Editing an antibody against a bacterial GIY-YIG domain-containing protein

The antibody Fv studied here covers a largely helical surface of a bacterial GIY-YIG domain-containing protein, together with a neighboring strand and loop. Acidic side chains lie among nonpolar ones across this surface, and both the heavy and light chains reach it. All structures and binding effects described below are computed, and none has been measured.

Target sequence: MDTWNVYMVRCSDSSLYTGIAMDVARRVGEHNTNDVLAARYTRARRPVTLVYQEKYDTRSEASIREYEIKQMGRKEKLMLLDAHLALK

Starting design: VH: QVQLVESGGGVVKPGGSLRVSCVVSGFNFNVYRMHWVRQAPGKGLEWVSSILLNGSIKNYAESVKGRFTISRDNAKNSLYLQMNSLRAEDTAVYYCARQSEGDSSLFAFDPWGQGTLVTVSS VL: QAVVTQPPSVSGAPGQRVIISCTGSGSNNLGRNSVHWYQQLPGTAPKLLIYGNNRRPSGVPDRFSGSKSGTSASLAITGLQAEDEADYYCQSYENIFVLVFGGGTKLTVL

Co-folded model of the target and the binder:
């Protein structure tokens, strides 16, 4: 049973990058240290720090949510992060 | 306090048109997928339509395609359903609902409004 | 059109356990798609009861639980109370374009 995650990282220029991964910690490590596996966007804006994560049972559901988050502007993404922190 | 308030229901003749509205407060409307669900008197729930947070993608149940149009105005915190070519079987309470939050919550609806009644009658 | 089937009614005595089933048929077999459950008390709007197969929103008592196995999902209610008398709906999706509700189950508390 695989768990898929939608995550956001904050980049060195304070921009937000959204992705999906089964192992978020490993993927964030790849963004910071692996020039082949890192996305072009995050590689140019290292270091990146994990700031948001949601779990899903399938890649398909995670991908749909990733698309929704990518439609948000910066203000909306920041509001999502604030709500997430409040719930912790 | 999170609120969804539907309005615009009423009595209309077959073939007529009606627009129902949902005004929201207490949350950031701009970041949620929104839905319309209806319930005919004494019957079950039927999904009608959904709209992506930026309005770019709209989906409809087969029973309403070509007759109903969902839209949203994020600046006014408002969701709309324009219903044209109404039929007797469209008689129902129409609920607006927000896309739920949380892990694995895709396409769950939370919260719901109180509903507005549309009656299509000759 | 996809069909999701629920028994039309179930009943139980106070304190008992009841199970409400939700089975996909036709093109919607509930495969790996998440299933959600709603409670509708008489004269009120539906309320989200279970989401993501087995997760409870804040404020829903832990005597409500959900599960999913293959193409079938279940809502279990333990310690049945008079206030649980309501209609219960399962809901899923066939694809990102089509959402679908089960026909609903009336729970009667004896």
């Amino acid at each position: 049973m695989d768990t898929w995650n939608v995550y956001m990282v904050r980049c060195s220029d304070s921009s937000l990058y959204t992705g999906i991964a089964m192992d978020v910690a490993r993927r964030v490590g790849e963004h910071n240290t692996n020039d082949v596996l890192a996305a072009r966007y995050t590689r140019a804006r290292r270091p990146v720090t994990l700031v948001y994560q949601e779990k899903y049972d399938t890649r398909s559901e995670a991908s749909i949510r990733e698309y929704e988050i990518k439609q948000m502007g910066r203000k909306e993404k920041l509001m999502l992060l604030d709500a997430h922190l409040a719930l912790k | 306090q999170v609120q969804l308030v539907e309005s615009g229901g009423g009595v209309v003749k077959p073939g007529g048109s009606l627009r129902v509205s949902c005004v929201v407060s207490g949350f950031n409307f701009n970041v949620y997928r929104m839905h319309w669900v209806r319930q005919a008197p004494g019957k079950g729930l039927e999904w009608v339509s959904s709209i992506l947070l930026n309005g770019s993608i709209k989906n409809y149940a087969e029973s309403v395609k070509g007759r109903f149009t969902i839209s949203r105005d994020n600046a006014k915190n408002s969701l709309y359903l324009q219903m044209n070519s109404l039929r007797a079987e469209d008689t129902a309470v129409y609920y607006c609902a927000r896309q739920s939050e949380g892990d694995s919550s895709l396409f769950a609806f939370d919260p719901w409004g109180q509903g507005t009644l549309v009656t299509v009658s000759s | 059109q996809a069909v999701v089937t629920q028994p039309p009614s179930v009943s139980g005595a106070p304190g008992q356990r009841v199970i409400i089933s939700c089975t996909g048929s036709g093109s919607n077999n509930l495969g790996r798609n998440s299933v959600h459950w709603y409670q509708q008390l008489p004269g009120t709007a539906p309320k989200l009861l279970i989401y993501g197969n087995n997760r409870r929103p804040s404020g829903v008592p832990d005597r409500f639980s959900g599960s999913k196995s293959g193409t079938s999902a279940s809502l279990a209610i333990t310690g049945l109370q008079a206030e649980d008398e309501a209609d219960y709906y399962c809901q899923s999706y066939e694809n990102i374009f089509v959402l679908v509700f089960g026909g609903g189950t009336k729970l009667t508390v004896l």

Residues are numbered sequentially along each chain, without an antibody numbering scheme.

Trial 1. Heavy F107V shrinks a CDR-H3 phenylalanine that only grazes target I64. Predicted affinity is severely compromised, and the starting design stays. The variant cannot be placed reliably on the target. So slight a contact hardly explains the loss, which suggests that the ring supports the antibody's own structure.

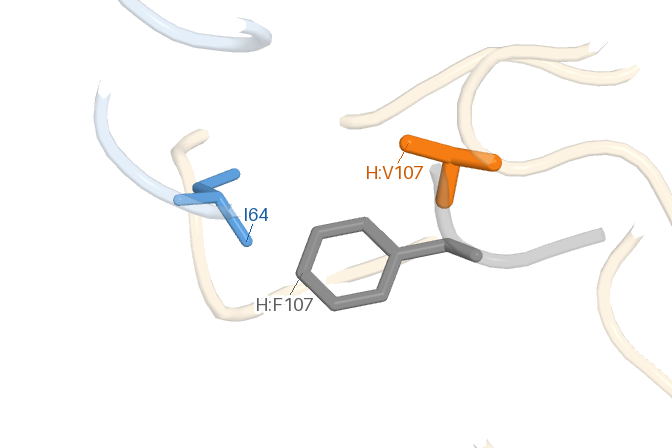
Heavy F107V is shown beside target I64, with the old side chain gray, the new one orange and the target residue blue. In every panel, a dashed line is a polar contact in that particular model; only those that persist from model to model count as bonds in the text.

Trial 2. Heavy E101F replaces a CDR-H3 glutamate that has no stable contact with the target. In predicted binding, the variant outperforms the starting design, and the edit is carried forward. The ring lies against target E54, R65, L80 and H84, while heavy Q99 gains a hydrogen bond to target E68. Phenylalanine probably covers unused surface and removes an acid from the vicinity of target E54.

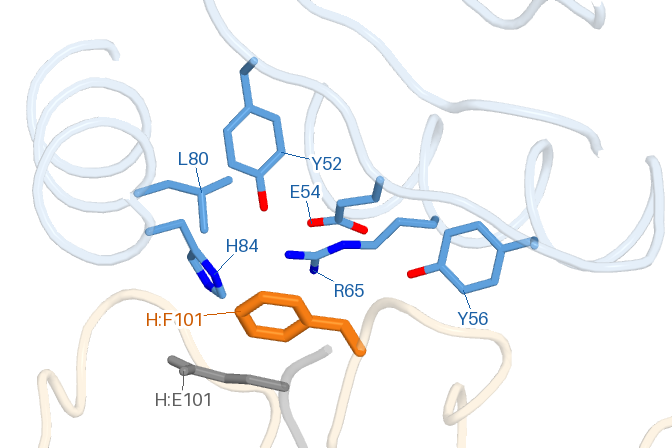
Heavy E101F is shown among target Y52, E54, Y56, R65, L80 and H84.

Trial 3. Light R32F changes a CDR-L1 arginine that brushes target T58. Next to the best design so far, the variant is predicted to bind worse, so arginine stays. The phenylalanine only skims target T58 and S60, and this polar edge probably offers a nonpolar ring little shelter from water.

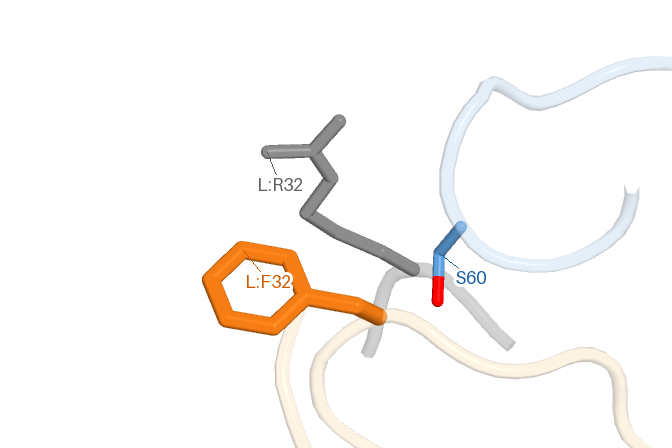
Light R32F is shown beside target S60.

Trial 4. Heavy F107V is tried again, now with heavy F101 present and heavy F107 resting against target I64. The prediction is a large loss of binding, and the edit is dropped. Valine makes no lasting target contact, and the antibody adopts a different pose. Again, the ring's bulk appears to help hold CDR-H3 in shape.

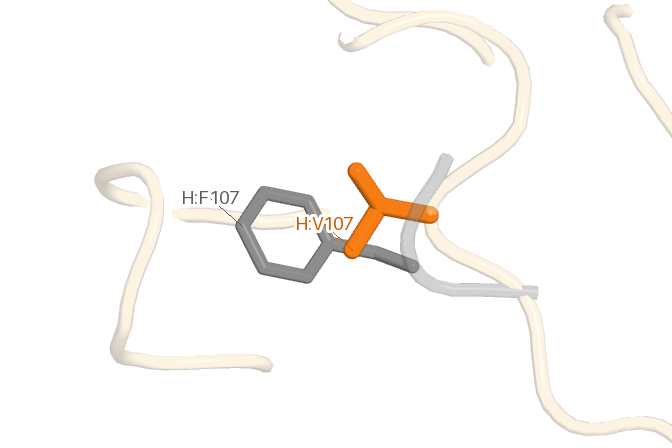
Heavy F107V is shown with the old binder laid onto the new pose and no target residue close enough to draw.

Trial 5. Heavy L53W + heavy G102T enlarges a CDR-H2 leucine touching target M72 and a CDR-H3 glycine whose backbone hydrogen-bonds to target Y56. This variant is modelled as a far weaker binder than the best design so far, and neither edit is kept. No reliable pose emerges. Tryptophan may crowd the interface or threonine may strain the loop, but the effects cannot be separated.

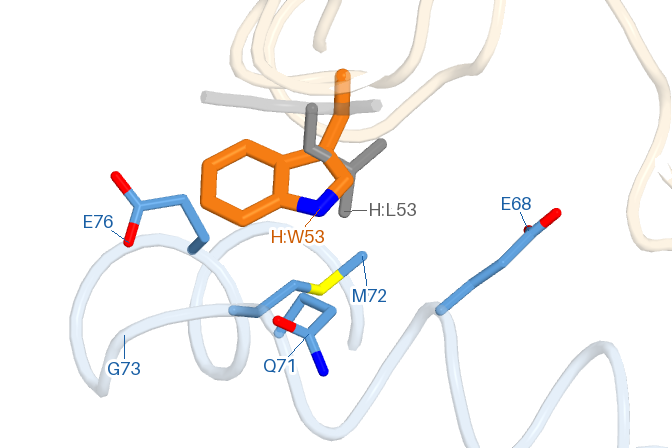
Heavy L53W is shown near target E68, Q71, M72, G73 and E76.

Trial 6. Heavy L106F alters a CDR-H3 leucine seated against target E61 and I64. Owing to this edit, the modelled complex weakens, and leucine stays. The ring keeps those neighbors and adds target Y56, but heavy F107 leaves target I64. Hydrogen bonds from heavy Q99 to target E68 and from heavy S104 to the target D57 backbone also disappear. The extra bulk seems to displace the surrounding loop.

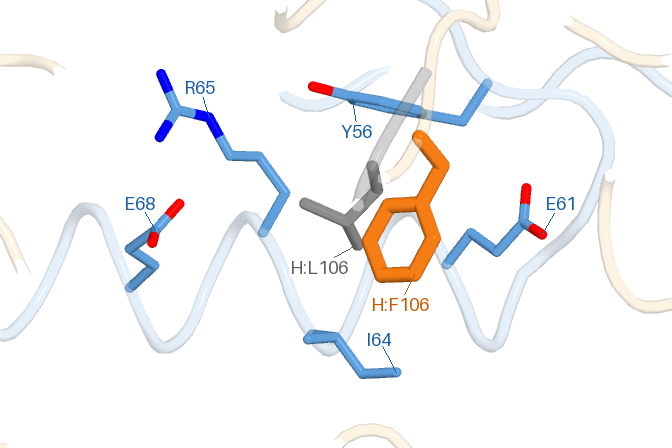
Heavy L106F is shown among target Y56, E61, I64, R65 and E68.

Trial 7. Heavy N54R lengthens a CDR-H2 residue that just reaches target Q71 and E76. Predicted affinity improves, and the edit joins heavy E101F. Arginine forms a salt bridge with target E76, and heavy V31 settles against the same glutamate, while some CDR-H3 contacts rearrange. Greater reach and a complementary charge probably account for the gain.

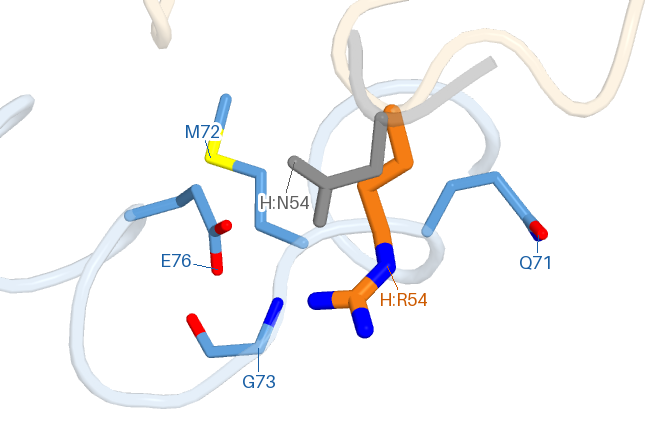
Heavy N54R is shown near target Q71, M72, G73 and E76.

Trial 8. Heavy S104Y changes a CDR-H3 serine that hydrogen-bonds to target K55, backbone to backbone. The variant's computed binding surpasses that of the best design so far, and the edit is kept. Tyrosine preserves the bond and lays its ring along target K55, Y56 and D57, while light R55 gains a salt bridge to target D57. The added packing likely reinforces the backbone pairing.

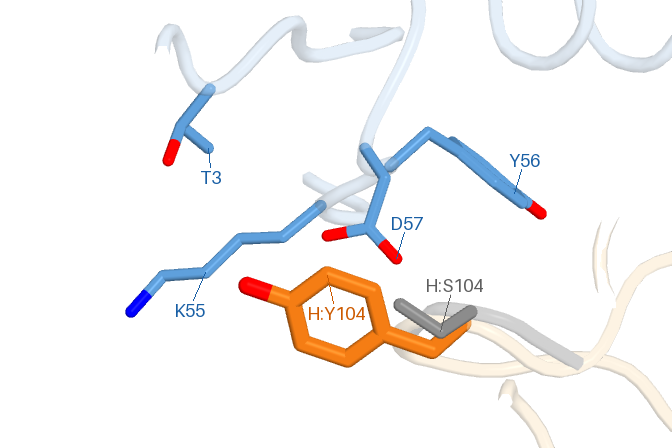
Heavy S104Y is shown with target T3, K55, Y56 and D57.

Trial 9. Heavy L52F replaces a CDR-H2 leucine lying against target Y67 and Q71. Next to the best design so far, the variant is predicted to bind about equally well, so leucine remains. Phenylalanine keeps these contacts and adds target E68, but extra nonpolar contact with a charged residue apparently brings little.

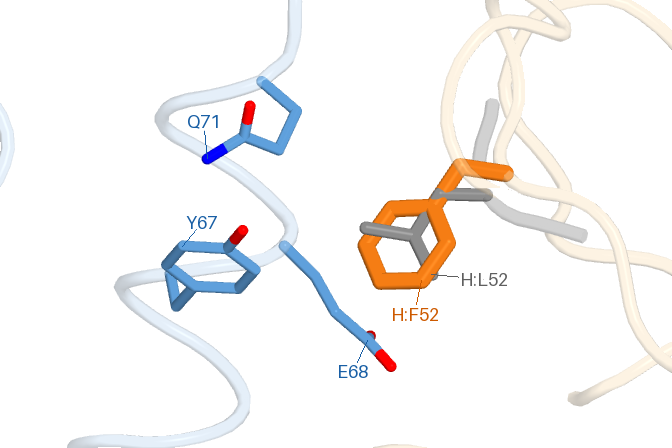
Heavy L52F is shown beside target Y67, E68 and Q71.

Trial 10. Heavy D103E extends a CDR-H3 aspartate that touches target K55 and hydrogen-bonds to its backbone. The computed result is a large loss of binding, and aspartate stays. Glutamate still touches target K55 but loses the bond, although the heavy G102 backbone gains one to target Y56. Since the charge is unchanged, the added methylene probably carries the carboxylate out of bonding position.

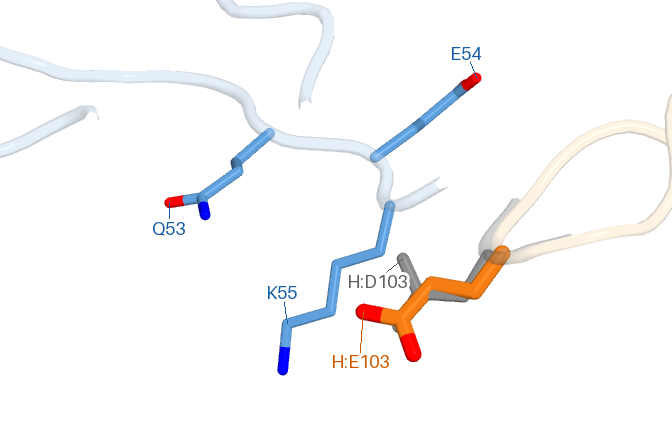
Heavy D103E is shown beside target Q53, E54 and K55.

Trial 11. Heavy N28G + heavy L53N changes a CDR-H1 asparagine that grazes target M79 and A83, along with the leucine against target M72. This variant is predicted to be a stronger binder than the best design so far, and both edits are carried forward. Heavy G28 brushes target M79, heavy N53 still meets target M72, and heavy N30 now contacts and hydrogen-bonds to target E76. The benefit may come through this neighbor, though neither edit can be credited alone.

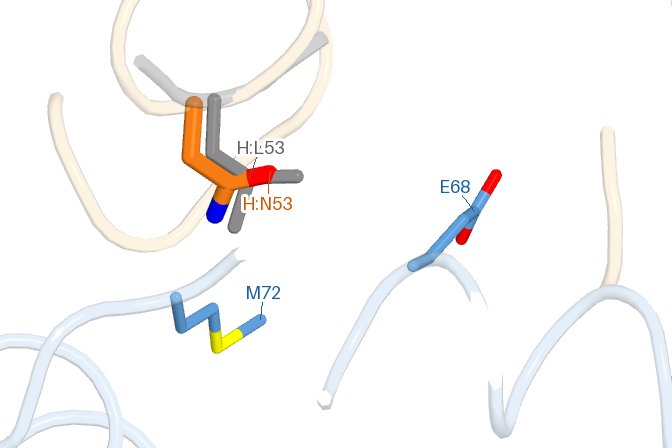
Heavy L53N is shown with target E68 and M72.

Trial 12. Light Y93K replaces a CDR-L3 tyrosine that leans on target E61 and hydrogen-bonds to it. With this edit, the modelled complex weakens greatly, and tyrosine stays. Lysine forms salt bridges with target D57 and E61, but the pose shifts. Heavy L52 and N53 lose target Q71 and M72, respectively, and heavy R33 approaches the like-charged target R65. The new charge pairs seem to come at the expense of the wider fit.

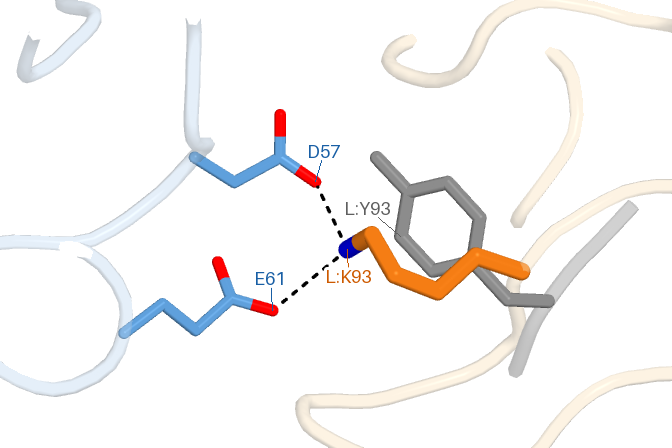
Light Y93K is shown near target D57 and E61, with the old binder laid onto the new pose.

Trial 13. Heavy D103E returns in the design carrying heavy G28 and N53, where aspartate still touches target K55 and bonds to its backbone. Predicted affinity is again severely compromised, and the edit is dropped. Glutamate rests against target E54 and K55 without that bond, strengthening the inference that side-chain length matters here.

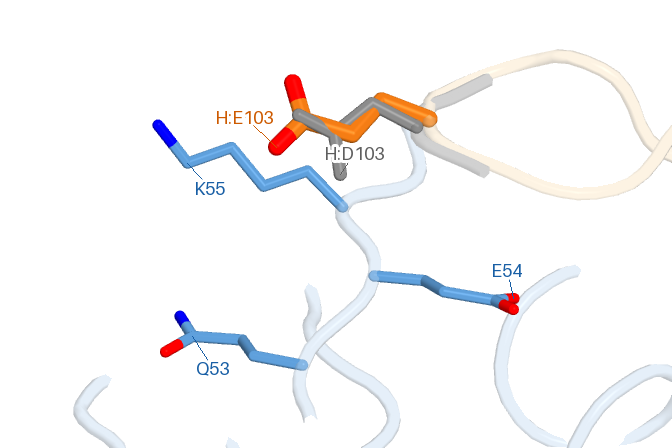
Heavy D103E is shown with target Q53, E54 and K55.

Trial 14. Heavy Y104A removes the ring lying along target K55, Y56 and D57. The variant's predicted binding falls far short of the best design so far, so tyrosine stays. Alanine retains the backbone bond to target K55 but loses the packing, and heavy F101 parts from target H84. Taken with the serine comparison, this suggests that the ring itself contributes substantially.

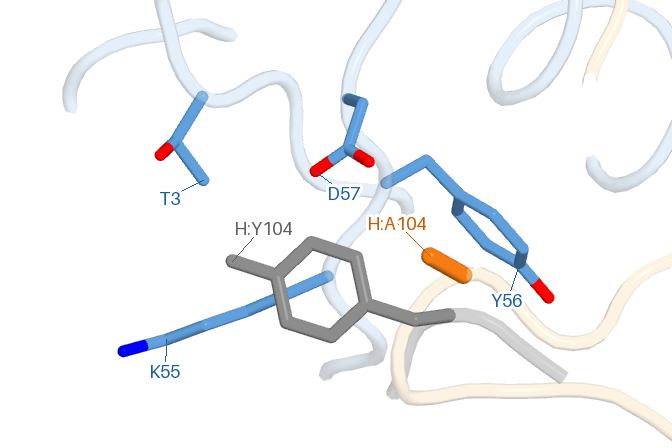
Heavy Y104A is shown with target T3, K55, Y56 and D57.

Trial 15. Heavy I57E puts an acid in place of a CDR-H2 isoleucine in glancing contact with target Y67. Beside the best design so far, the variant is expected to bind about as well, and isoleucine remains. Glutamate hydrogen-bonds to target Y67, while heavy N53 loses target M72. A bond at the rim may do little more than replace one to water.

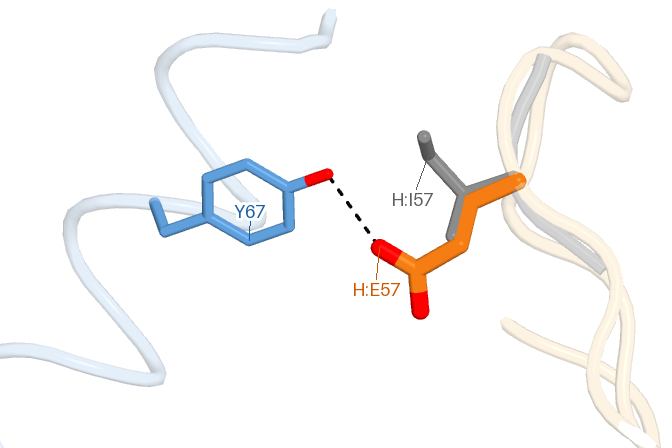
Heavy I57E is shown beside target Y67.

Trial 16. Heavy G28W + light Y93E replaces the glycine brushing target M79 and the tyrosine bonded to target E61. The binding prediction is a large loss, and both edits are dropped. Tryptophan covers target M79, D82 and A83, but heavy N30 loses its bond to target E76. Light E93 leaves target E61 and only grazes target I64. Repulsion between these glutamates is plausible, although disturbance of CDR-H1 may also contribute.

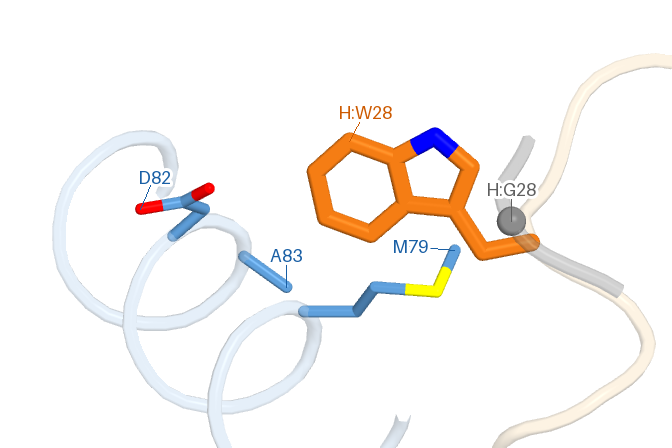
Heavy G28W is shown near target M79, D82 and A83.

Trial 17. Heavy F101R replaces the ring that now sits against target L80, A83, H84 and L87. The variant is computed to be a far weaker binder than the best design so far, and phenylalanine stays. Of those contacts, arginine keeps only target L80, and its charge lies close to target R65. Lost packing and repulsion probably act together.

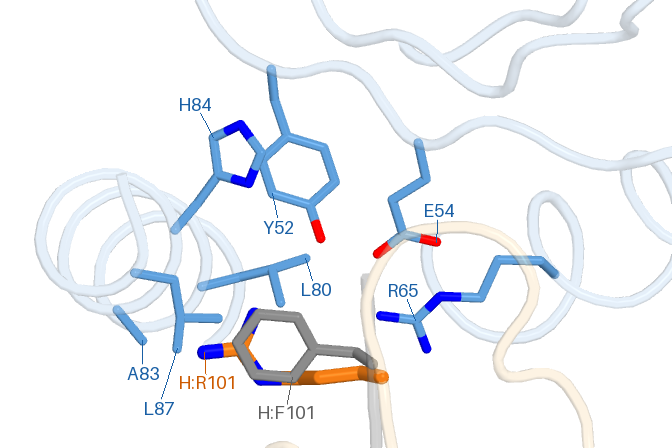
Heavy F101R is shown among target Y52, E54, R65, L80, A83, H84 and L87.

Trial 18. Heavy F101M + heavy G102Y changes that same ring and the adjacent glycine, which lightly touches target E54 and Y56. Owing to these edits, the modelled complex weakens, and neither is kept. Methionine retains only target L80, tyrosine finds no stable target partner, and heavy N30 loses target E76. A flexible chain may cover the patch less fully than a ring, but the glycine edit could also be responsible.

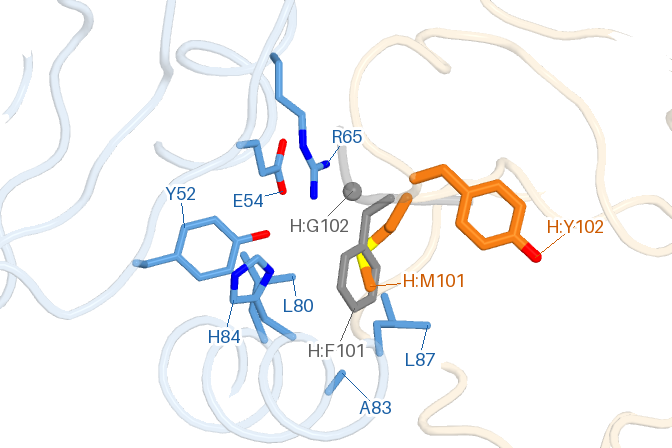
Heavy F101M + heavy G102Y is shown among target Y52, E54, R65, L80, A83, H84 and L87.

The best design overall comes from trial 11 and carries heavy N28G + heavy L53N + heavy N54R + heavy E101F + heavy S104Y, with the light chain unchanged. It is predicted to bind far better than the starting design, and its interface is modelled with confidence.

Final design: VH: QVQLVESGGGVVKPGGSLRVSCVVSGFGFNVYRMHWVRQAPGKGLEWVSSILNRGSIKNYAESVKGRFTISRDNAKNSLYLQMNSLRAEDTAVYYCARQSFGDYSLFAFDPWGQGTLVTVSS VL: QAVVTQPPSVSGAPGQRVIISCTGSGSNNLGRNSVHWYQQLPGTAPKLLIYGNNRRPSGVPDRFSGSKSGTSASLAITGLQAEDEADYYCQSYENIFVLVFGGGTKLTVL

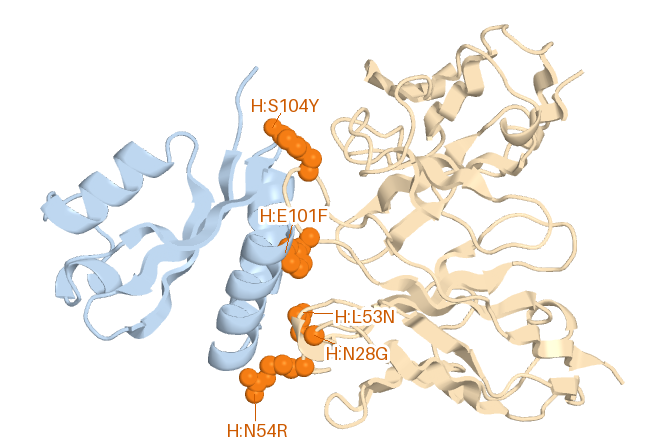
The whole final complex is shown with the target pale blue, the binder pale orange and the side chains that differ from the start as orange spheres.

Against this target, the predictions favor an interface built around CDR-H3. Aromatic rings suit heavy 101, where phenylalanine covers target L80, A83, H84 and L87, and heavy 104, where tyrosine lies along target K55 to D57. Heavy 103 favors the short aspartate that bonds to the target K55 backbone. Leucine fits at heavy 106, against target Y56, E61 and I64, and phenylalanine is preferred at heavy 107, probably as structural support.

Around this core, the predictions favor hydrogen-bond donors and well-placed positive charges facing the target's acids. Light Y93 and S34 bond to target E61, light R55 pairs with target D57, and heavy R33 and Q99 engage target E68. Target E76 is met by heavy N30 and by heavy R54, whose initial salt bridge appears as packing in the final model. Glycine at heavy 28 and asparagine at heavy 53 are supported only as a pair, while heavy 52 and 57 tolerate the edits tried without benefit.

The predictions disfavor charged side chains at heavy 101 or light 93, a longer acid at heavy 103, loss of the rings at heavy 104 or 107, and phenylalanine at heavy 106 or light 32. Bulk at heavy 28, 53 or 102 also warrants caution, though it is tested only in paired edits. New contacts tend to help predicted binding when they leave the surrounding fit largely intact.